The starting design is a 92-residue minibinder whose three helices lie against the strands and loops of its target, a DUF4873 domain-containing protein from Actinomycetes.

Target sequence: MTHGAPDEDGYDGPAQLLPDGDAAGVDVDVTLRGHFDPISGRYSWYGRVAASPQVAALVANGGRTVTLRTPHAEVATALTDVDPWGRPRVEGFGPTPFPVLDTVADD

Starting binder sequence: MTVYEFLVKARRLARFFRAITTQSLHRIYNEWDEIRNMKNLFTRVGNEFLRTDIDPDIRREIRENLREIRRYYRILRRMHRIRARMLRRRLQ

Structure prediction before any mutation:
């Protein structure tokens, strides 16, 4: 999916991946989504980092743990399995890298 | 996309589907539309190549990779259905 459906939490756009230590961040494009998971009782978010030579190098150098920085927030995550188009996955629970639609204010 | 590019990506997709069968039901459920779209795309494109006059070795490789993709897709579909049922029970 190249764009989020209306009504879905998420973020499509520029971001940075900041590896551990003093390494400079890598500018990336991300496609992120999220939703509340009633089984775990936690907010779940996930997405893909667009493929690029810089992203491939980061993955190849063992960039498992990174900070994902968007215009909205910074969250700790990891670069995991790469899809057939060279896009690594990011995921997390709790703190989200994008604003969450106000479904918790229903009352 | 050339047939050779397709084969590289089809092998990657088969390995990707195999790898994620060990992942949580939560992940499979969240990514289900993407998983289904990948399977549908590679099945469609692979079948288009199989309808043309191509090298017998390439034809065999396409069939093998499509078979592996479908094999693991069926496992992932079962996992998705299990999670969907759990969520319905939670919302009752």
């Amino acid at each position: 999916m190249t764009h989020g459906a209306p009504d879905e939490d998420g973020y499509d756009g520029p971001a940075q991946l900041l590896p551990d230590g003093d390494a400079a961040g890598v500018d990336v494009d991300v496609t992120l989504r999220g939703h509340f998971d009633p089984i775990s009782g936690r907010y779940s978010w996930y997405g893909r980092v667009a493929a690029s030579p810089q992203v491939a190098a980061l993955v190849a150098n063992g960039g498992r743990t990174v900070t994902l920085r968007t215009p909205h927030a910074e969250v700790a995550t990891a670069l995991t399995d790469v899809d057939p188009w060279g896009r690594p996955r990011v995921e997390g629970f709790g703190p989200t890298p994008f604003p969450v639609l106000d479904t918790v204010a229903d009352d | 996309m050339t047939v050779y590019e397709f084969l590289v990506k089809a092998r990657r997709l088969a390995r990707f589907f195999r790898a994620i069968t060990t992942q949580s039901l939560h992940r499979i459920y969240n990514e289900w539309d993407e998983i289904r779209n990948m399977k549908n795309l590679f099945t469609r494109v692979g079948n288009e190549f199989l309808r043309t006059d191509i090298d017998p070795d390439i034809r065999r490789e396409i069939r093998e990779n499509l078979r592996e993709i479908r094999r693991y897709y069926r496992i992932l579909r079962r996992m998705h259905r299990i999670r969907a049922r759990m969520l319905r029970r939670r919302l009752q």

Binder helix 2 crosses a largely polar strand surface that includes target H35, S44, Y46, R48 and R89. Its later turns join helix 1 around the target loop bearing P84 and W85, while helix 3 covers a second loop at target P38 and I39. Structures and outcomes alike are computed, not measured, with each effect taken from a comparison of predicted interfaces.

Round 1 combines L to K at position 13 with E to R at position 31, and the variant is inferior to the start by the score. Binder L13 in helix 1 originally rests on target P84, and E31 in helix 2 forms salt bridges with target R48 and R89. The variant cannot be placed reliably, and the share of each edit is unresolved.

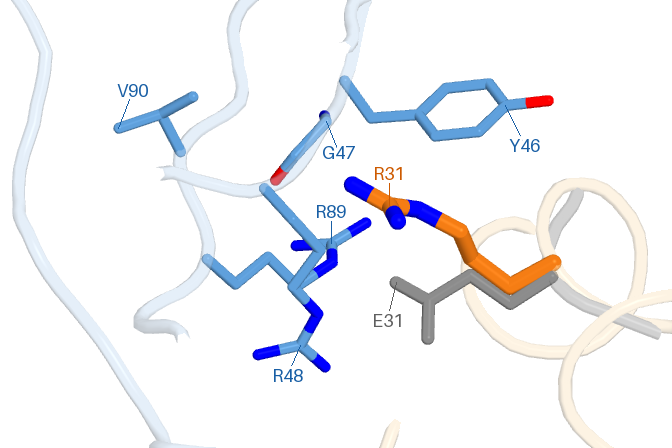
E to R at position 31, laid onto the earlier pose near target Y46, R48 and R89, with the old side chain gray, the new one orange and target residues blue. Here and below, any dashes link polar atoms that lie close in one sampled model; some don't hold up in repeat predictions, and the text doesn't count them.

In round 2, H to F at position 26 is expected to hurt. This helix 2 histidine hydrogen-bonds to target D37 and S44 and lies against F93. Phenylalanine keeps a ring but cannot make those bonds, which may be why no dependable pose emerges.

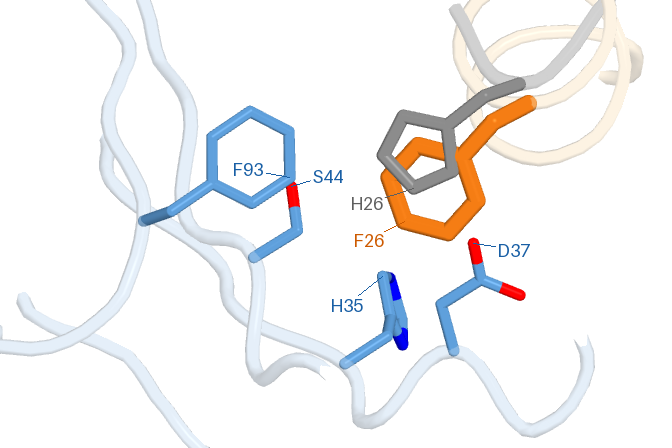
H to F at position 26, with target H35, D37, S44 and F93.

Round 3 pairs R to M at position 27 with R to E at position 83, and the modelled interface deteriorates. Binder R27 in helix 2 and R83 in helix 3 form salt bridges with target D81 and D37, respectively. Both acids lose a positive partner, and either loss could contribute, but the new arrangement is too uncertain to inspect.

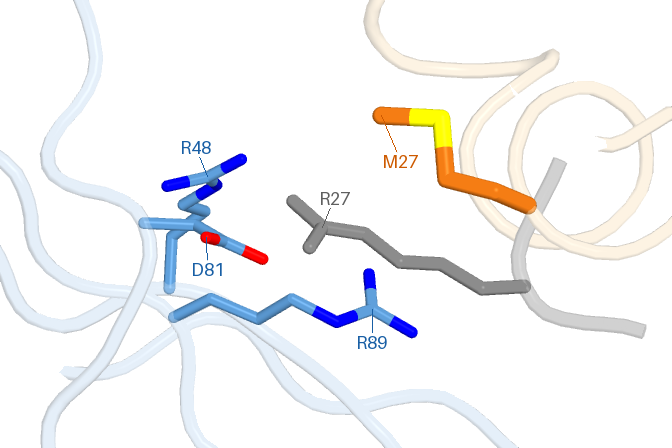
R to M at position 27, with target R48, D81 and R89.

E to K at position 34, in round 4, is inferior by the score. Binder E34 in helix 2 pairs with target R87 while lying close to the acidic D83. Lysine might suit that acid, but it probably meets repulsion from nearby target arginines, and the binder's placement is unclear.

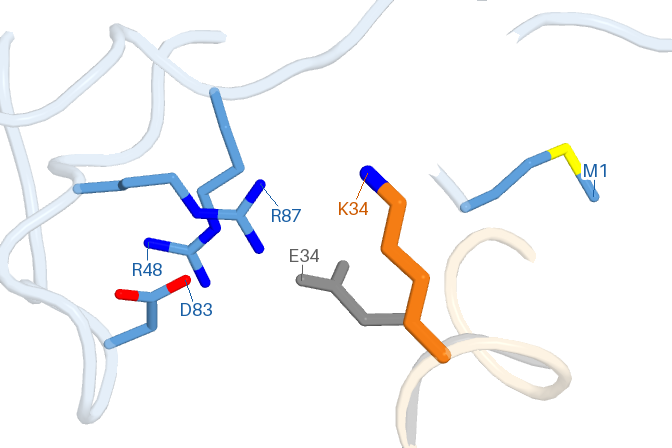
E to K at position 34, laid onto the earlier pose near target R48, D83 and R87.

Round 5 tests E to R at position 31 alone, and the edit is expected to hurt. It puts a positive charge where glutamate bridges target R48 and R89. With no trustworthy pose available, repulsion among the three arginines remains an inference.

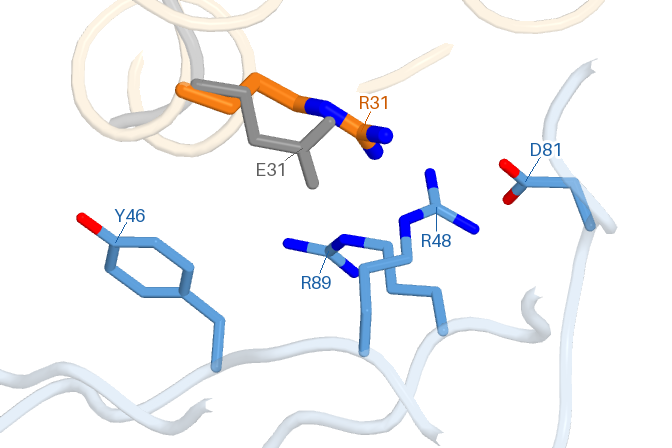
E to R at position 31, laid onto the earlier pose near target Y46, R48, D81 and R89.

With E to M at position 31 in round 6, the modelled interface improves, and the variant becomes the running best. Methionine gives up both salt bridges and the contact with target Y46 but still lies against R89. Elsewhere, binder R27 gains a salt bridge to target E91 and binder L91 reaches target P38, while binder H26 releases target D37 and binder F16 leaves target R48. A flexible, neutral chain along the target arginine appears to suit this site better than either charge tried.

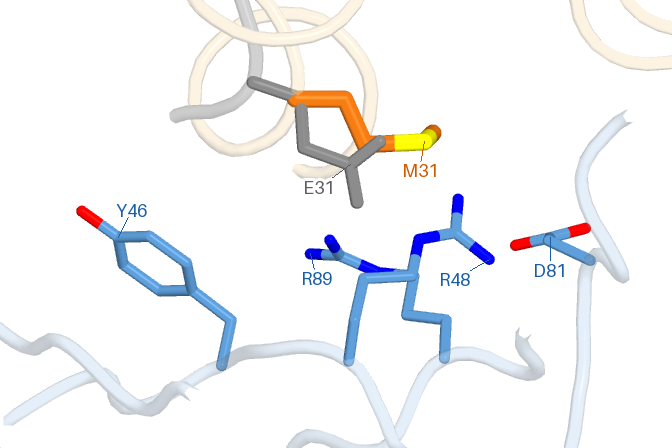
E to M at position 31, with target Y46, R48, D81 and R89.

Round 7 introduces R to W at position 27, which is far inferior by the score. In the running best, binder R27 bridges target D81 and E91 and hydrogen-bonds to T80. A bulky neutral ring is unlikely to replace that network, and the variant has no well-defined pose.

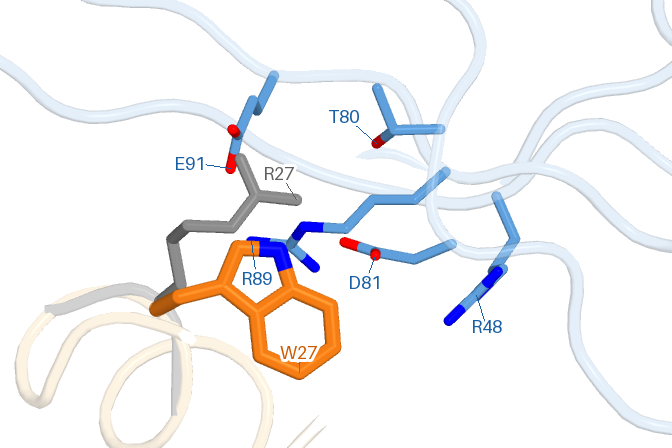
R to W at position 27, laid onto the earlier pose near target T80, D81, R89 and E91.

In round 8, R to M at position 83 makes the modelled interface deteriorate sharply. Binder R83 both pairs with target D37 and leans on I39. Methionine could supply only the nonpolar contact, so the bond to D37 seems important, although the variant cannot be positioned with confidence.

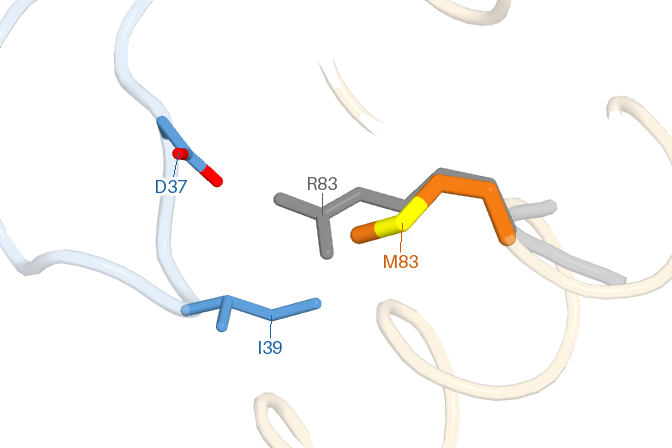
R to M at position 83, laid onto the earlier pose near target D37 and I39.

L to A at position 13, in round 9, is far superior by the score and is carried forward. Alanine only grazes target P84, where leucine made fuller contact, but neighbouring binder R12 gains a hydrogen bond to the P84 backbone. The smaller side chain may let helix 1 settle better against this loop. The gain comes despite lost contacts from binder R90 and L91 to target I39 and P38, respectively.

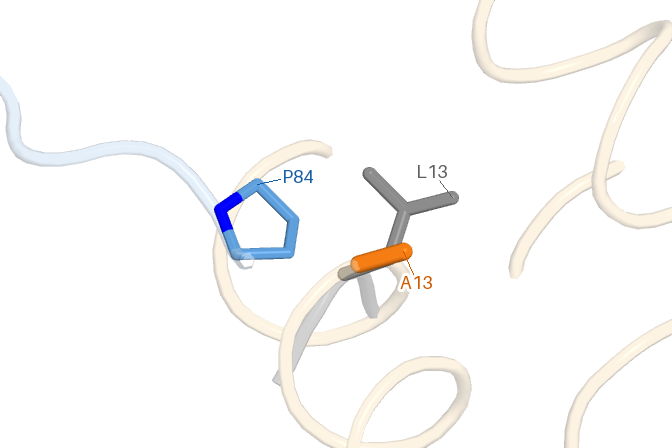
L to A at position 13, with target P84.

Round 10 combines R to H at position 27 with N to F at position 30, and the pair is expected to hurt greatly. Histidine is shorter than arginine and mostly neutral, so it is ill suited to spanning target D81 and E91. Phenylalanine cannot reproduce the hydrogen bonds from binder N30, in helix 2, to target H35 and S44. No reliable pose results, and either edit could be responsible.

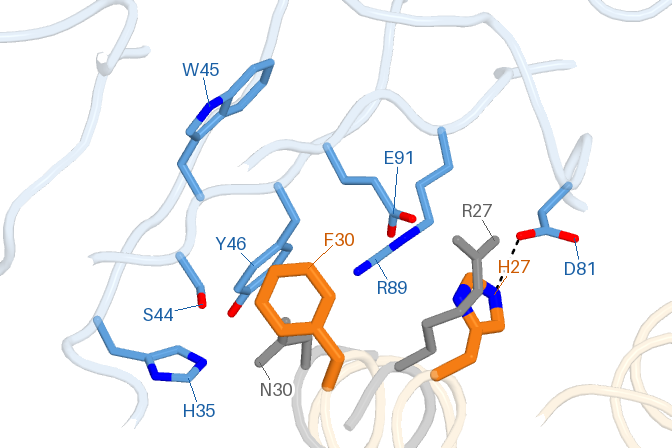
R to H at position 27 and N to F at position 30, with target H35, S44, Y46, D81 and E91.

In round 11, R to S at position 12 leaves the score about level and is not kept. Serine still touches target P84 but loses the hydrogen bond to its backbone. Binder K9 leaves target W85 and takes over that bond, which may compensate.

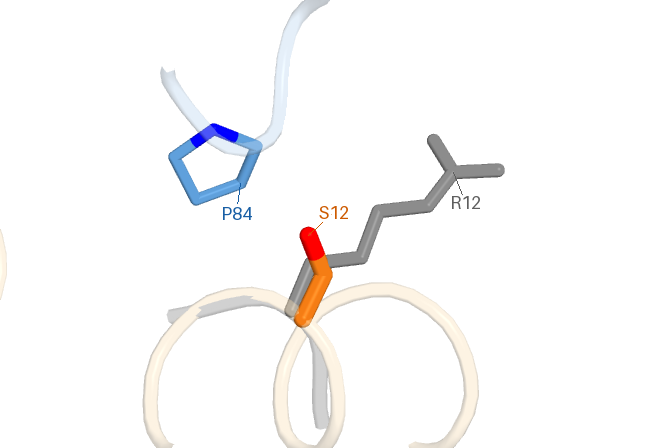
R to S at position 12, with target P84.

Round 12 makes the edit F to T at position 42, and the modelled interface deteriorates markedly. Binder F42 in helix 2 sits against target W85, whereas threonine finds no lasting partner. The tryptophan probably needs a large nonpolar neighbour here. Farther away, binder N30 also loses its hydrogen bond to target H35.

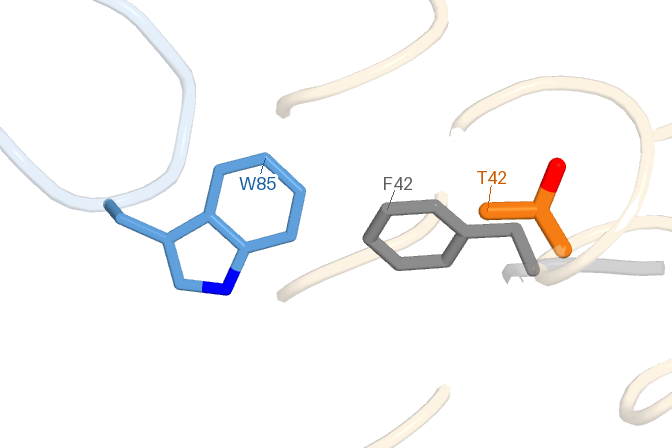
F to T at position 42, with target W85.

E to D at position 34, in round 13, is far inferior by the score. In the running best, binder E34 both lies along target R48 and forms a salt bridge with it. Aspartate, shorter by one methylene, keeps the bridge but loses the packing, suggesting that reach matters as well as charge.

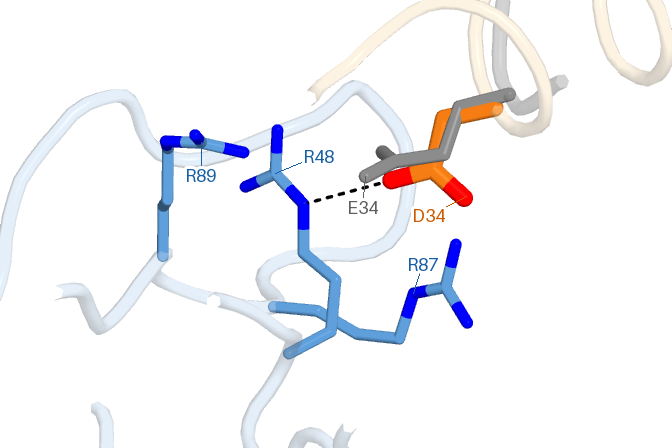
E to D at position 34, with target R48, R87 and R89.

Round 14 tries E to Q at position 34, which is expected to hurt severely. Glutamine has the length of glutamate but no charge to pair with target R48, and the pose becomes uncertain. Together with the lysine and aspartate variants, this suggests that the site needs both full length and a negative charge.

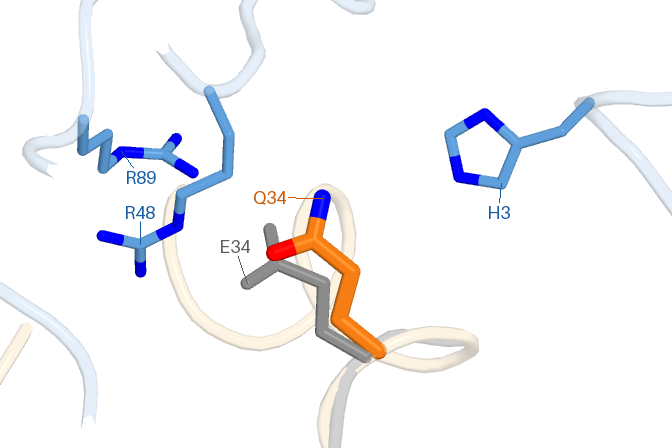
E to Q at position 34, laid onto the earlier pose near target H3, R48 and R89.

Round 15 joins Q to R at position 23 with R to A at position 90, and the modelled interface improves, so both edits enter the running best. In the binder loop after helix 1, Q23 hardly reaches target D81, whereas arginine lies against it and forms a salt bridge. In helix 3, alanine keeps contact with target P38 but gives up a hydrogen bond to its backbone. Binder L91 also regains target P38, and binder R27 meets target R89. The new salt bridge is a plausible cause, but neither edit is tested alone.

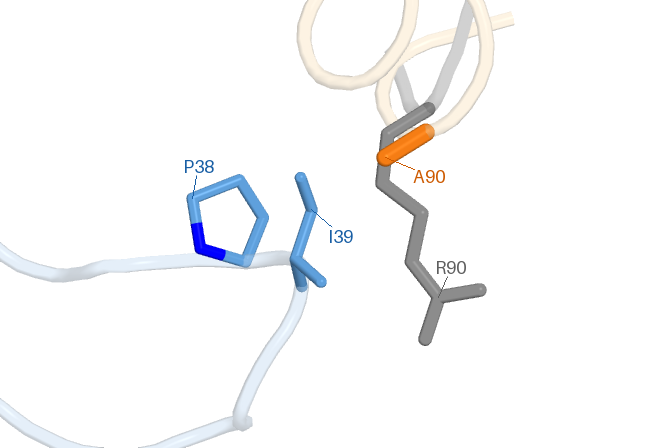
R to A at position 90, with target P38 and I39.

In round 16, K to V at position 9 together with R to Y at position 23 is inferior by the score. Valine in helix 1 retains target W85 but no longer reaches P84. Tyrosine stays against target D81, with a hydrogen bond in place of the salt bridge, and binder I20 loses contact with that acid. Reduced reach, lost charge pairing or both could explain the decline.

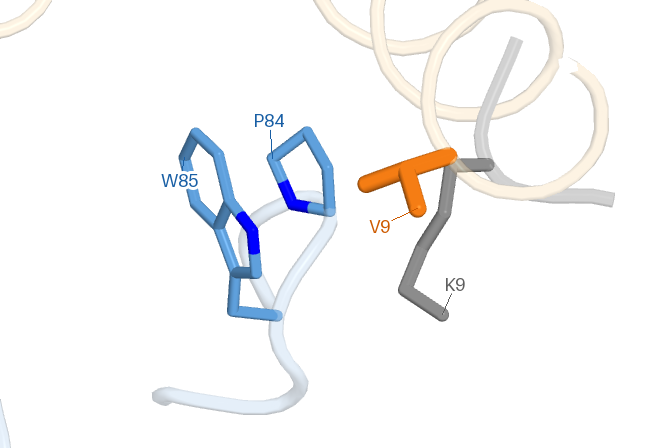
K to V at position 9, with target P84 and W85.

Round 17 combines R to K at position 27 with D to R at position 33, and the score is essentially unchanged, so the running best stands. Lysine preserves the salt bridges to target D81 and E91. Binder R33 in helix 2 touches target H3, where aspartate had no stable partner. Either long, positive side chain seems acceptable at position 27, although the two edits could offset each other.

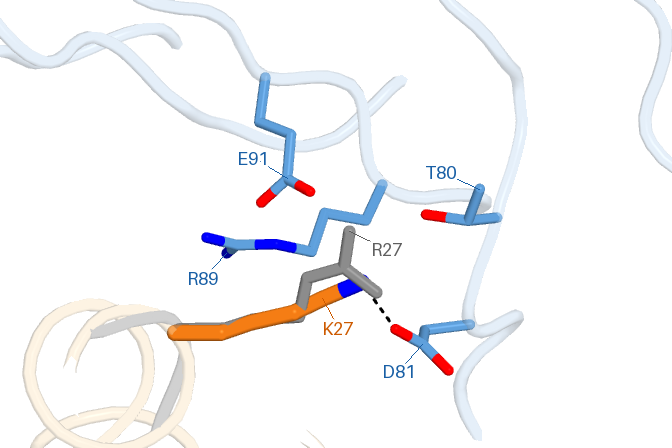
R to K at position 27, with target T80, D81, R89 and E91.

I to K at position 20, in round 18, is expected to hurt. Lysine keeps this helix 1 position against target D81 and adds a salt bridge, but binder R23 and R27 lose their packing against target D81 and R89, respectively. Since both arginines already pair with D81, another positive group may simply crowd them.

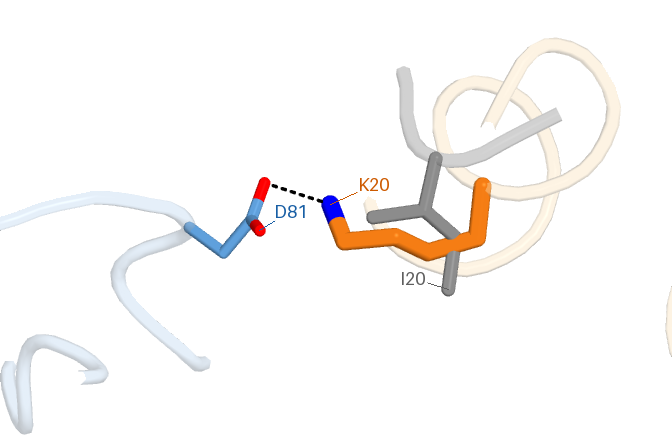
I to K at position 20, with target D81.

In round 19, R to Y at position 83 scores about the same as the running best and is not adopted. Tyrosine maintains contact with target I39 and replaces the salt bridge to D37 with a hydrogen bond. Set beside the methionine result on an earlier design, this suggests that a hydrogen-bond donor matters more here than a positive charge.

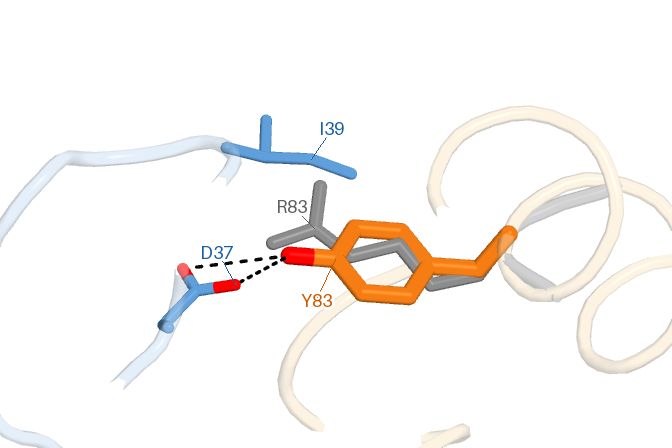
R to Y at position 83, with target D37 and I39.

The best design overall comes from round 15. It carries L to A at position 13, Q to R at position 23, E to M at position 31 and R to A at position 90. It is far superior to the start by the score, and its interface is predicted with confidence.

Final binder sequence: MTVYEFLVKARRAARFFRAITTRSLHRIYNMWDEIRNMKNLFTRVGNEFLRTDIDPDIRREIRENLREIRRYYRILRRMHRIRARMLRRALQ

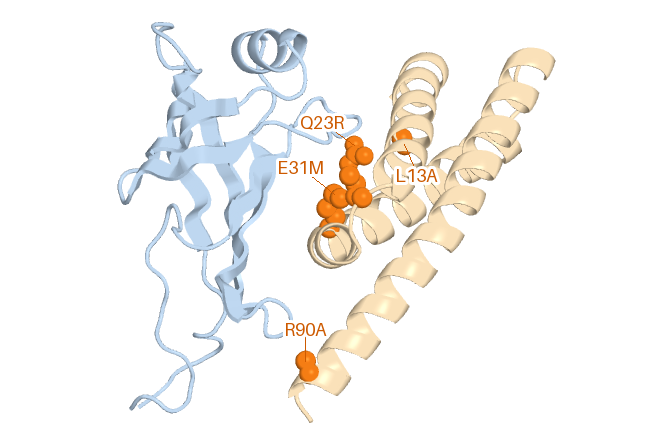
The whole final complex, with the target pale blue, the binder pale orange and side chains that differ from the start as orange spheres.

Around target P84 and W85, the predictions favor a large nonpolar residue such as F at binder position 42, flanked by M38 and L41, and a small one such as A at position 13. Across the strands, they favor R or possibly K at position 27 for target D81 and E91, neutral M at position 31 against target R89, and specifically E at position 34 for target R48. Binder H26 and N30 supply hydrogen bonds around target S44. Position 83 appears to need a donor, R or Y, that reaches target D37 while covering I39, with binder M86, L87 and L91 lining that loop. Binder R23 and A90 are supported only as a pair.

The predictions disfavor positive charge at binder positions 31 and 34, a shorter or neutral residue at 34, and an extra lysine at 20. They also argue against shrinking F42 to threonine, or putting hydrophobic side chains in place of the polar contacts at positions 26, 27 and 83.